User: The target is TnpV protein from Ruminococcus.

Target sequence: MSESREKALLATYGEWGTRYRRYLIDHDKEKYYTLLSAGEFFNYITEINMKAEHLYDKTVRDLEAKKQITTELKKSDPNLWQNKMNAIEKQAEEFVLRMMILSEK

Starting binder: MSEKEREKLREKLKKQAEELVKDLKEKGFPEEDVKRFAAIMQKALDEGNLKSLAHAILAIKMYAEEES

Modelled complex:
């Protein structure tokens, strides 16, 4: 996919919305057509994107607290801090993707 | 928006929708898919829902570029 097309999708639907759009096209194309026909596709995808952004942010904050990833750790052992942050961000991303598919709304 | 401005926008979007259907055919999309996309845009045009039509045109254009 060209960088120009990817930028247009991200600007239109957001990062999570762009992913969910692709999921619909690949795995539930009748829902994709139905939403377009009802004139609701844009609003549906952008609402999902907004909810996913919120869930991602909350999940990262919750995992930071649970795993005690602190500013003090960043100062004392920045490599360990970065490794832990990378891990929780990946975990949060996987969680959000799973929740988007399960909600199907 | 004035009646004249709205009618000008409607004709612009109608032309864009027609060009998009032609583009889908030229790119070799399945006839069944092209018919569904055309029906979606025609429904929005018939209802006078120009916002919905613009959103549909955008979505279908992105789909066509991605799948070609």
């Amino acid at each position: 996919m060209s960088e120009s097309r990817e930028k247009a999708l991200l600007a239109t639907y957001g990062e999570w919305g762009t992913r969910y759009r692709r999921y619909l096209i690949d795995h539930d194309k009748e829902k994709y057509y139905t939403l377009l026909s009802a004139g609701e596709f844009f609003n549906y995808i952008t609402e999902i994107n907004m909810k996913a952004e919120h869930l991602y942010d909350k999940t990262v904050r919750d995992l930071e607290a649970k795993k005690q990833i602190t500013t003090e750790l960043k100062k004392s052992d920045p490599n360990l801090w970065q490794n832990k942050m990378n891990a929780i961000e990946k975990q949060a991303e996987e969680f959000v993707l799973r929740m988007m598919i399960l909600s199907e709304k | 928006m004035s009646e004249k401005e709205r009618e000008k926008l409607r004709e612009k979007l109608k032309k864009q929708a027609e060009e998009l259907v032609k583009d889908l055919k030229e790119k070799g999309f399945p006839e069944e898919d092209v018919k569904r996309f055309a029906a979606i845009m025609q429904k929005a045009l018939d209802e006078g829902n120009l916002k919905s039509l613009a959103h549909a045109i955008l979505a279908i254009k992105m789909y066509a570029e991605e799948e070609s």

All structures and binding outcomes here are computed predictions, not laboratory measurements.

Does the E67K variant gain or lose affinity compared with the starting design?

Reply: It is predicted to lose a great deal. Glu67, in the binder's third helix, forms a salt bridge with target Arg22, whereas lysine finds no steady partner and is probably repelled. The pose shifts, and binder Arg36 loses its hold on target Glu30 and Tyr33. The starting design remains the incumbent.

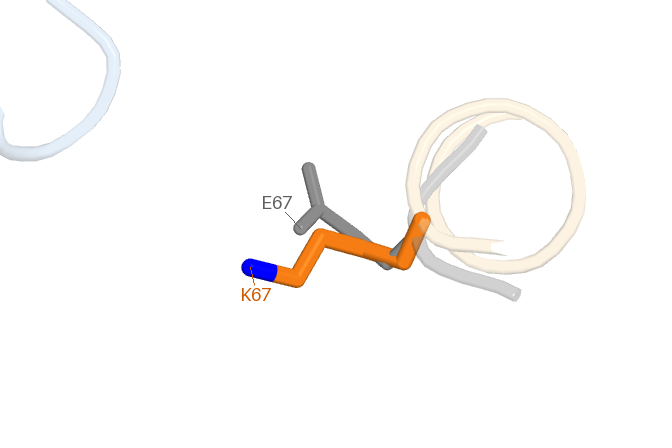
E67K, with the old binder laid onto the new pose: old side chain gray, new one orange, and no target residue (blue elsewhere) near enough to draw. In every panel, a dashed line is a polar contact in that particular model; a bond that most other predictions lack is treated as absent in the text.

User: Would the D33M variant outcompete the incumbent?

Reply: No, it is expected to lose badly. Asp33, in the binder's second helix, hydrogen-bonds to target Tyr33. Methionine only rests against that residue, and binder Tyr63 also lets go of target Lys29. Nonpolar contact seems a poor substitute for the hydrogen bond.

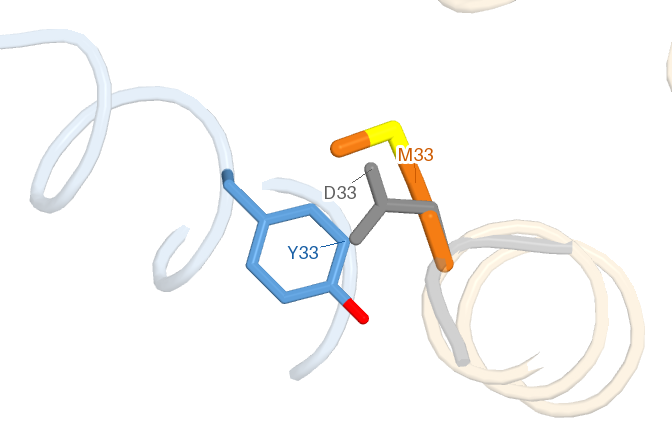
D33M beside target Tyr33, with the old binder laid onto the new pose.

User: Does E66R compromise recognition of the target?

Reply: Yes, severely in the prediction. Glu66, in the binder's third helix, touches target Met1 and forms salt bridges with Arg21 and Arg22. The variant has no reliable pose, plausibly because it brings positive charge to an already positive patch.

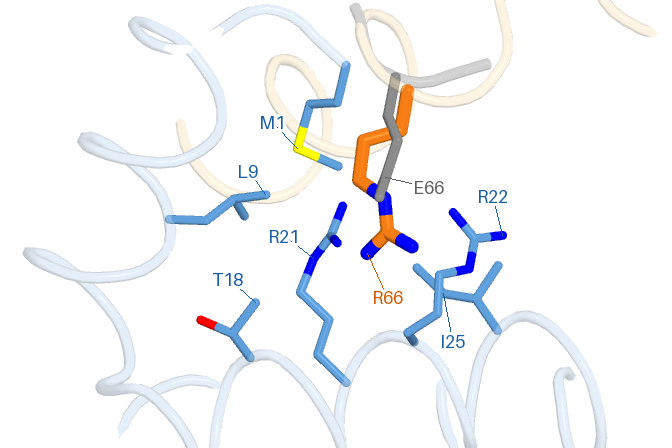
E66R laid onto the earlier pose, near target Met1, Arg21 and Arg22.

User: Does A59I gain or lose affinity?

Reply: Predicted affinity falls sharply. Ala59, in the binder's third helix, sits against target Phe41. Isoleucine keeps that contact and reaches target Leu36, but binder Tyr63 loses contact with target Tyr32. The branched, nonpolar side chain may disturb the neighbouring fit.

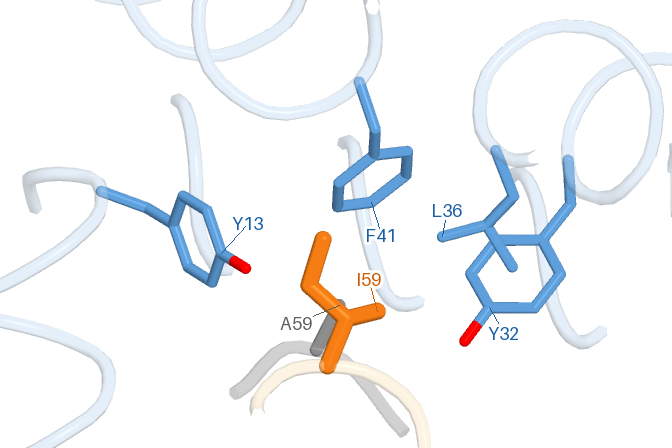
A59I among target Tyr13, Tyr32, Leu36 and Phe41.

User: Would Y63R outcompete the incumbent?

Reply: Plausibly not; they look evenly matched in the prediction, so the incumbent stays. Tyr63, in the binder's third helix, lies against target Ile25, Lys29 and Tyr32 and hydrogen-bonds to Lys29. Arginine retains only the Ile25 packing and brings like charge near Lys29. Binder Glu67 loses its salt bridge, while binder Met62 gains contact with target Tyr13. Arginine's long stem may partly replace the ring, though the contacts do not fully explain the tie.

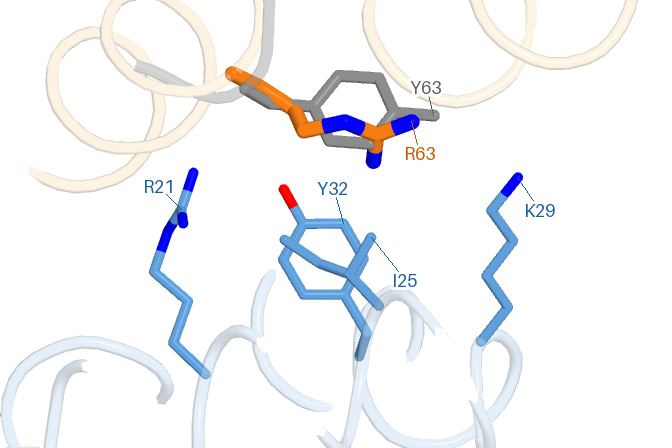
Y63R near target Arg21, Ile25, Lys29 and Tyr32.

User: Does R36V compromise recognition?

Reply: Yes, predicted recognition is badly compromised. Arg36, in the binder's second helix, forms a salt bridge with target Glu30 and leans on target Tyr33. Valine has neither the charge nor the reach, which may be why no dependable pose emerges.

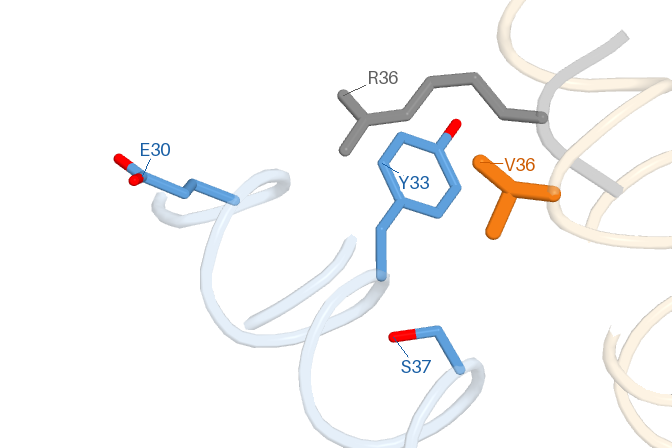
R36V near target Glu30, Tyr33 and Ser37.

User: Does R36A gain or lose affinity?

Reply: It loses heavily in the model. Alanine makes no lasting contact where arginine engages target Glu30 and Tyr33. Since alanine suits helices well, the missing interactions are a likelier cause than a weakened helix.

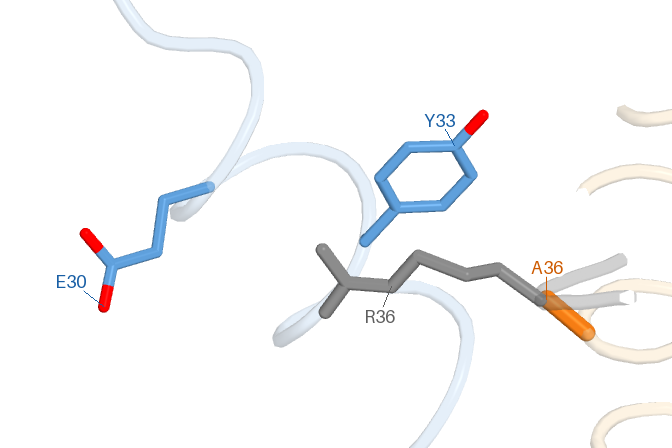
R36A near target Glu30 and Tyr33.

User: Would D33Y outcompete the incumbent?

Reply: No, it is predicted to fall far behind. The new ring packs against target Tyr33 without aspartate's hydrogen bond, and the pose moves. Binder Phe37 gains contact with target Leu36 and Ser37, but binder Arg36 loses its salt bridge and binder Lys43 its hydrogen bond to the backbone of target Ser37. As with methionine, packing apparently cannot replace a small hydrogen-bond acceptor.

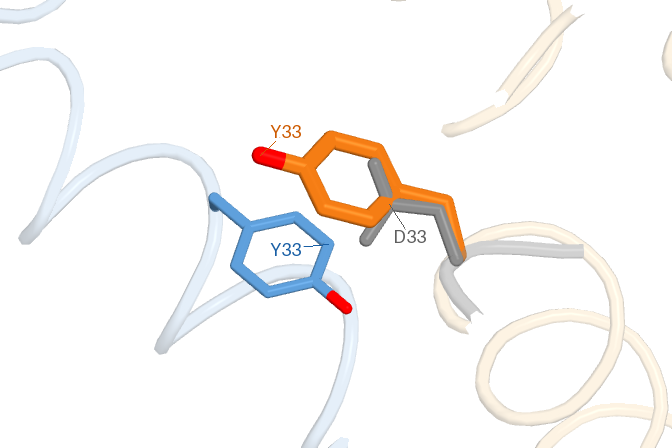
D33Y beside target Tyr33, with the old binder laid onto the new pose.

User: Does Y63I compromise recognition?

Reply: Yes, the predicted damage is large, and the binder's placement becomes uncertain. Isoleucine is shorter than tyrosine or arginine and cannot hydrogen-bond through its side chain, so it may be unable to span the surface around target Ile25, Lys29 and Tyr32.

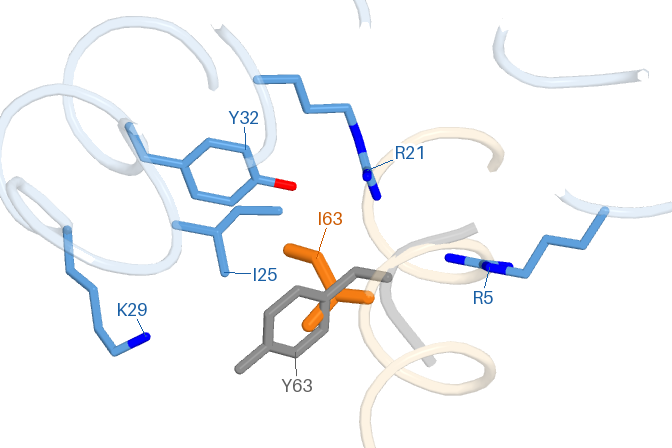
Y63I near target Ile25, Lys29 and Tyr32.

User: Does S52Q gain or lose affinity?

Reply: Neither; predicted affinity is about the same. Ser52, in the binder's third helix, only grazes target Gly39. Glutamine packs against it and hydrogen-bonds to the backbone of target Leu36. The gain may be offset by the cost of fixing a flexible side chain in place. The incumbent keeps serine.

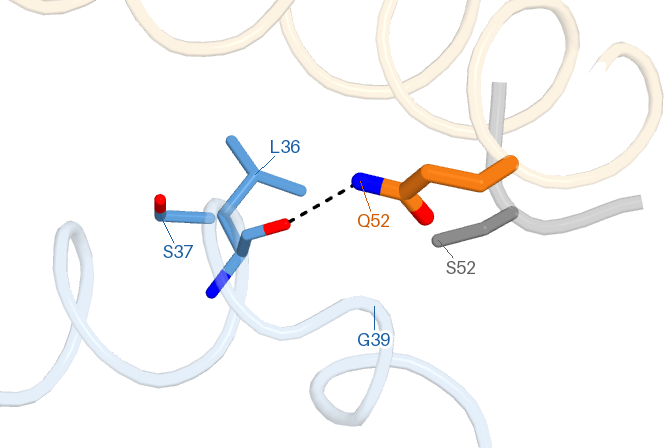
S52Q near target Leu36, Ser37 and Gly39.

User: Would E67T outcompete the incumbent?

Reply: No, it is expected to lose, though less heavily than E67K. Threonine gives up the salt bridge with target Arg22 and makes no stable contact instead. The comparison suggests that removing the negative charge hurts and reversing it hurts more.

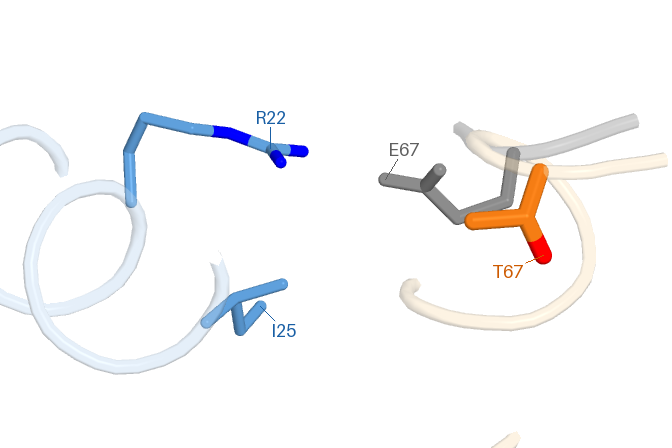
E67T near target Arg22 and Ile25.

User: Does I40W compromise recognition?

Reply: Yes, modelled recognition suffers greatly. Ile40, in the binder's second helix, nestles against target Leu36 and Ser37. With tryptophan there is no trustworthy pose, perhaps because its large rings do not fit between the two proteins.

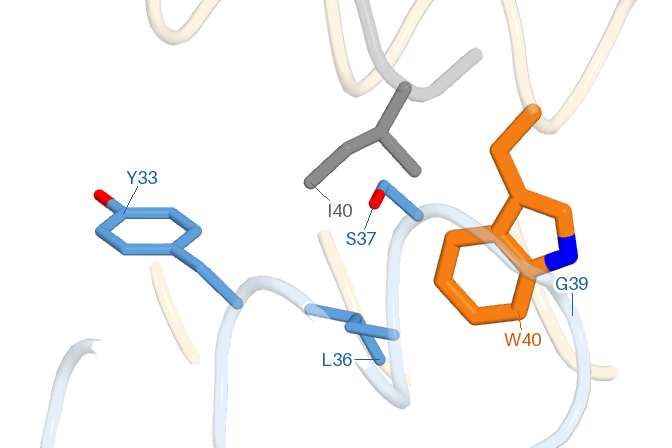
I40W near target Tyr33, Leu36, Ser37 and Gly39.

User: Does I40F gain or lose affinity?

Reply: It shows a large predicted loss. Phenylalanine contacts target Ala38 and Gly39 instead of Leu36 and Ser37. Some new packing appears elsewhere, but binder Lys43 and Tyr63 lose their hydrogen bonds to the target. An aromatic ring again seems too bulky here.

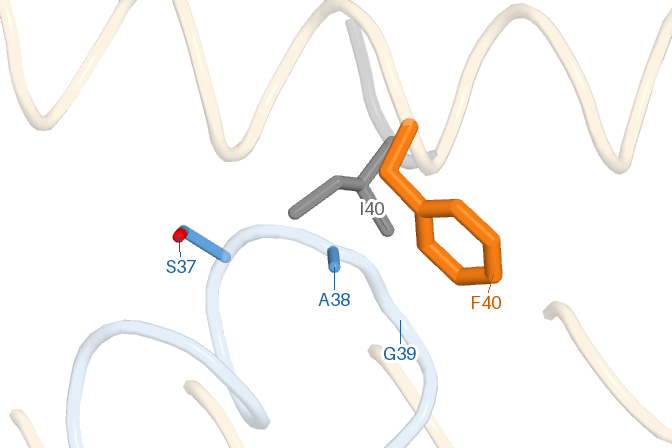
I40F near target Ser37, Ala38 and Gly39, with the old binder laid onto the new pose.

User: Would F37R outcompete the incumbent?

Reply: No, the prediction puts it far behind. Phe37, in the binder's second helix, packs against target Tyr33. The arginine variant settles into no clear pose, possibly because a charged group suits this aromatic contact poorly.

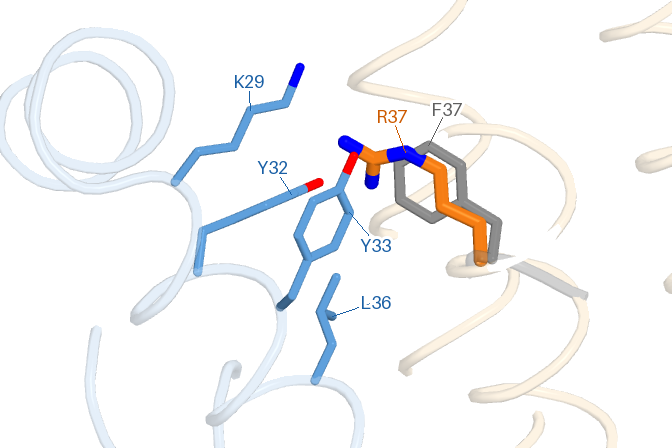
F37R laid onto the earlier pose, near target Lys29, Tyr32, Tyr33 and Leu36.

User: Does I40V compromise recognition?

Reply: Yes, predicted recognition declines, though less than with the aromatics. Valine still touches target Leu36 and Ser37, and binder Phe37 gains contact with Leu36, so the contacts alone do not explain the drop. Being a carbon smaller, valine may fill the space less snugly.

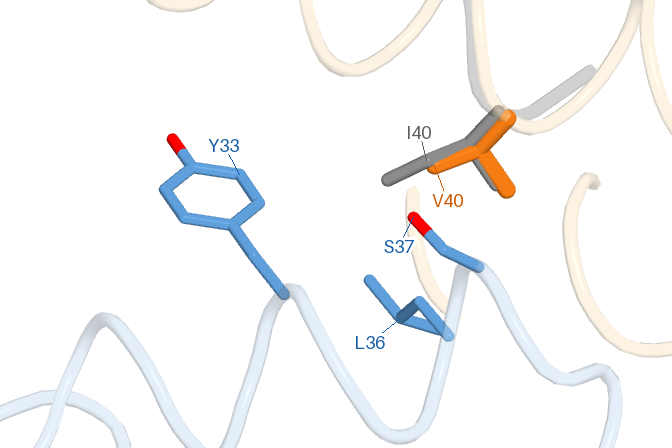
I40V near target Tyr33, Leu36 and Ser37.

User: Does Y63V gain or lose affinity?

Reply: It is computed to lose a lot, with no convincing pose. Like isoleucine, valine is short and branched near the backbone, and it probably cannot replace tyrosine's contacts with target Ile25, Lys29 and Tyr32.

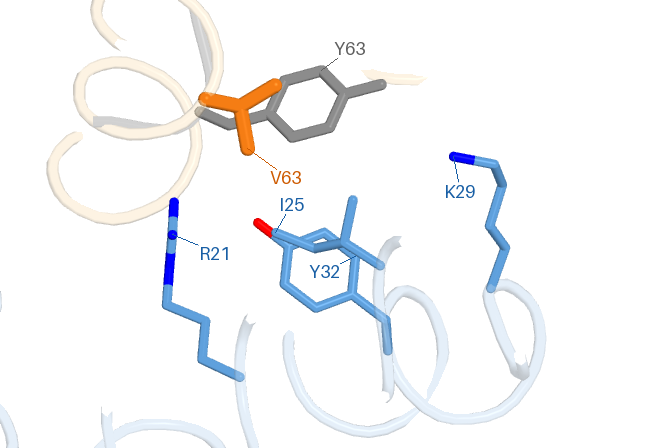
Y63V near target Arg21, Ile25, Lys29 and Tyr32.

User: Would M41L outcompete the incumbent?

Reply: Yes, it is predicted to, and it becomes the new incumbent. Neither methionine nor leucine at this position in the binder's second helix steadily touches the target, but neighbouring Ile40 gains contact with target Tyr33. The benefit is presumably indirect, perhaps through packing within the binder.

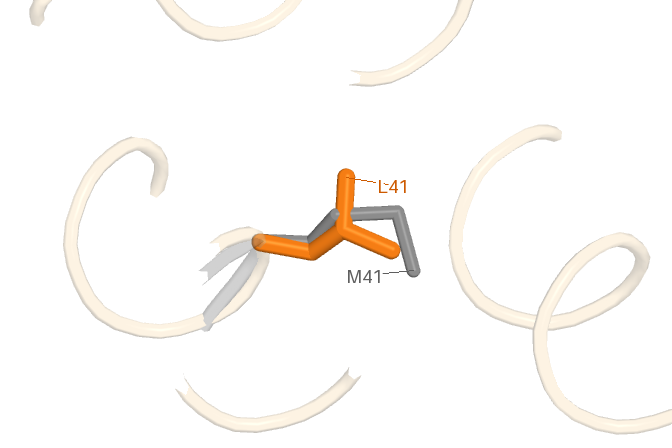
M41L, with no target residue close enough to draw.

User: Does E66A compromise recognition?

Reply: Yes, predicted recognition is weaker than for the M41L incumbent, which stays. Alanine gives up the salt bridges with target Arg21 and Arg22 and merely brushes Met1 and Arg21. Together with E66R, this suggests that the site needs negative charge.

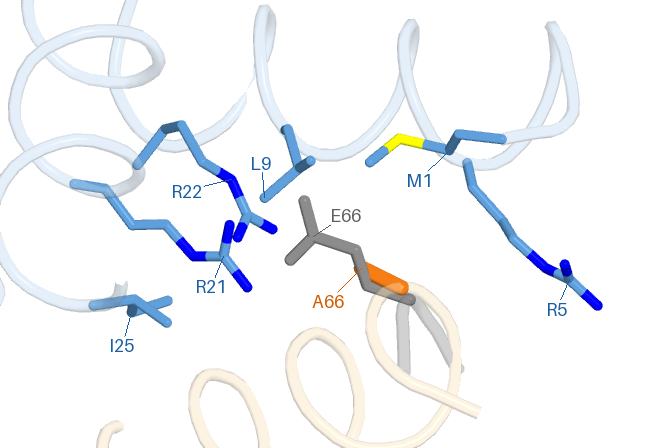
E66A near target Met1, Arg21 and Arg22.

User: Does A59E gain or lose affinity?

Reply: It gains predicted affinity and becomes the incumbent, keeping M41L. Glutamate preserves alanine's contact with target Phe41 and also packs against Arg21, Tyr32 and Leu36. Its carboxylate hydrogen-bonds to target Tyr13 and Tyr32 and forms a salt bridge with Arg21. The site seems to offer a nonpolar wall with polar partners beyond it, which glutamate can satisfy and isoleucine cannot.

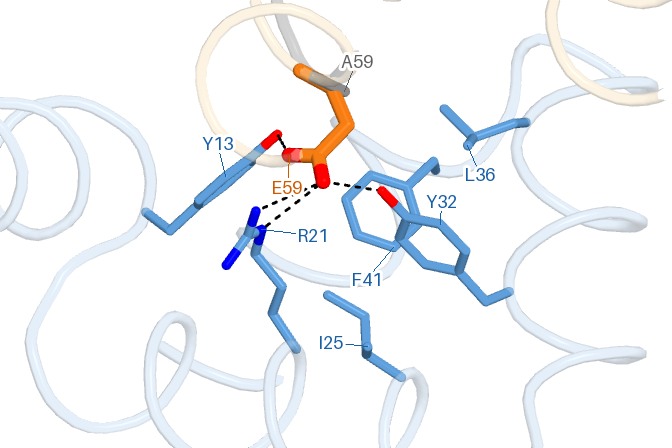
A59E among target Tyr13, Arg21, Tyr32, Leu36 and Phe41.

User: Which design is best overall?

Reply: The one carrying M41L and A59E. It is predicted to bind far better than the start, with a confidently modelled interface.

Final binder: MSEKEREKLREKLKKQAEELVKDLKEKGFPEEDVKRFAAILQKALDEGNLKSLAHAILEIKMYAEEES

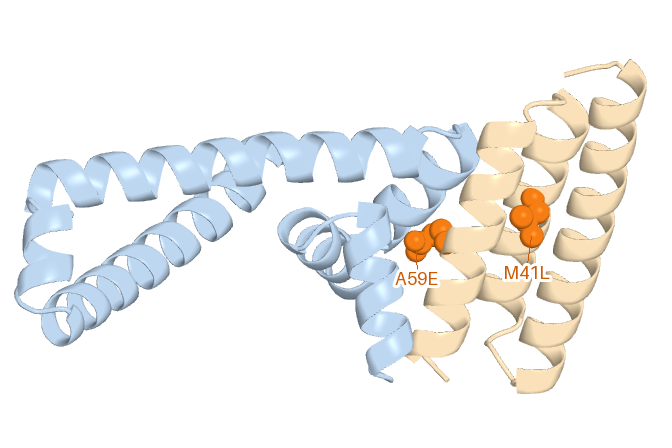
The final complex, target pale blue and binder pale orange, with the changed side chains as orange spheres.

User: What does this target want from a binder?

Reply: On the binder's third helix, the predictions favor glutamates at 59, 66 and 67, facing target Arg21 and Arg22, with Glu59 also reaching target Tyr13 and Tyr32. Binder position 63 appears to need a long side chain against target Ile25: tyrosine, or arginine about equally. Binder His55, Met62 and Glu65 also contact the target, but their importance is untested.

On the second helix, the predictions favor Asp33 to hydrogen-bond with target Tyr33, Arg36 to pair with target Glu30, aromatic Phe37 against the target's tyrosines, and mid-sized Ile40 against target Leu36 and Ser37. Leucine is preferred just behind the interface at 41, and binder Lys43 adds a hydrogen bond to the target's backbone.

They disfavor neutral and especially positive residues at binder positions 66 and 67, short branched residues at 63, and isoleucine at 59. They also argue against bulky replacements at 33, small ones at 36, arginine at 37, and aromatics or valine at 40. Extra contacts alone do not ensure better predicted binding, particularly when existing hydrogen bonds or salt bridges are lost.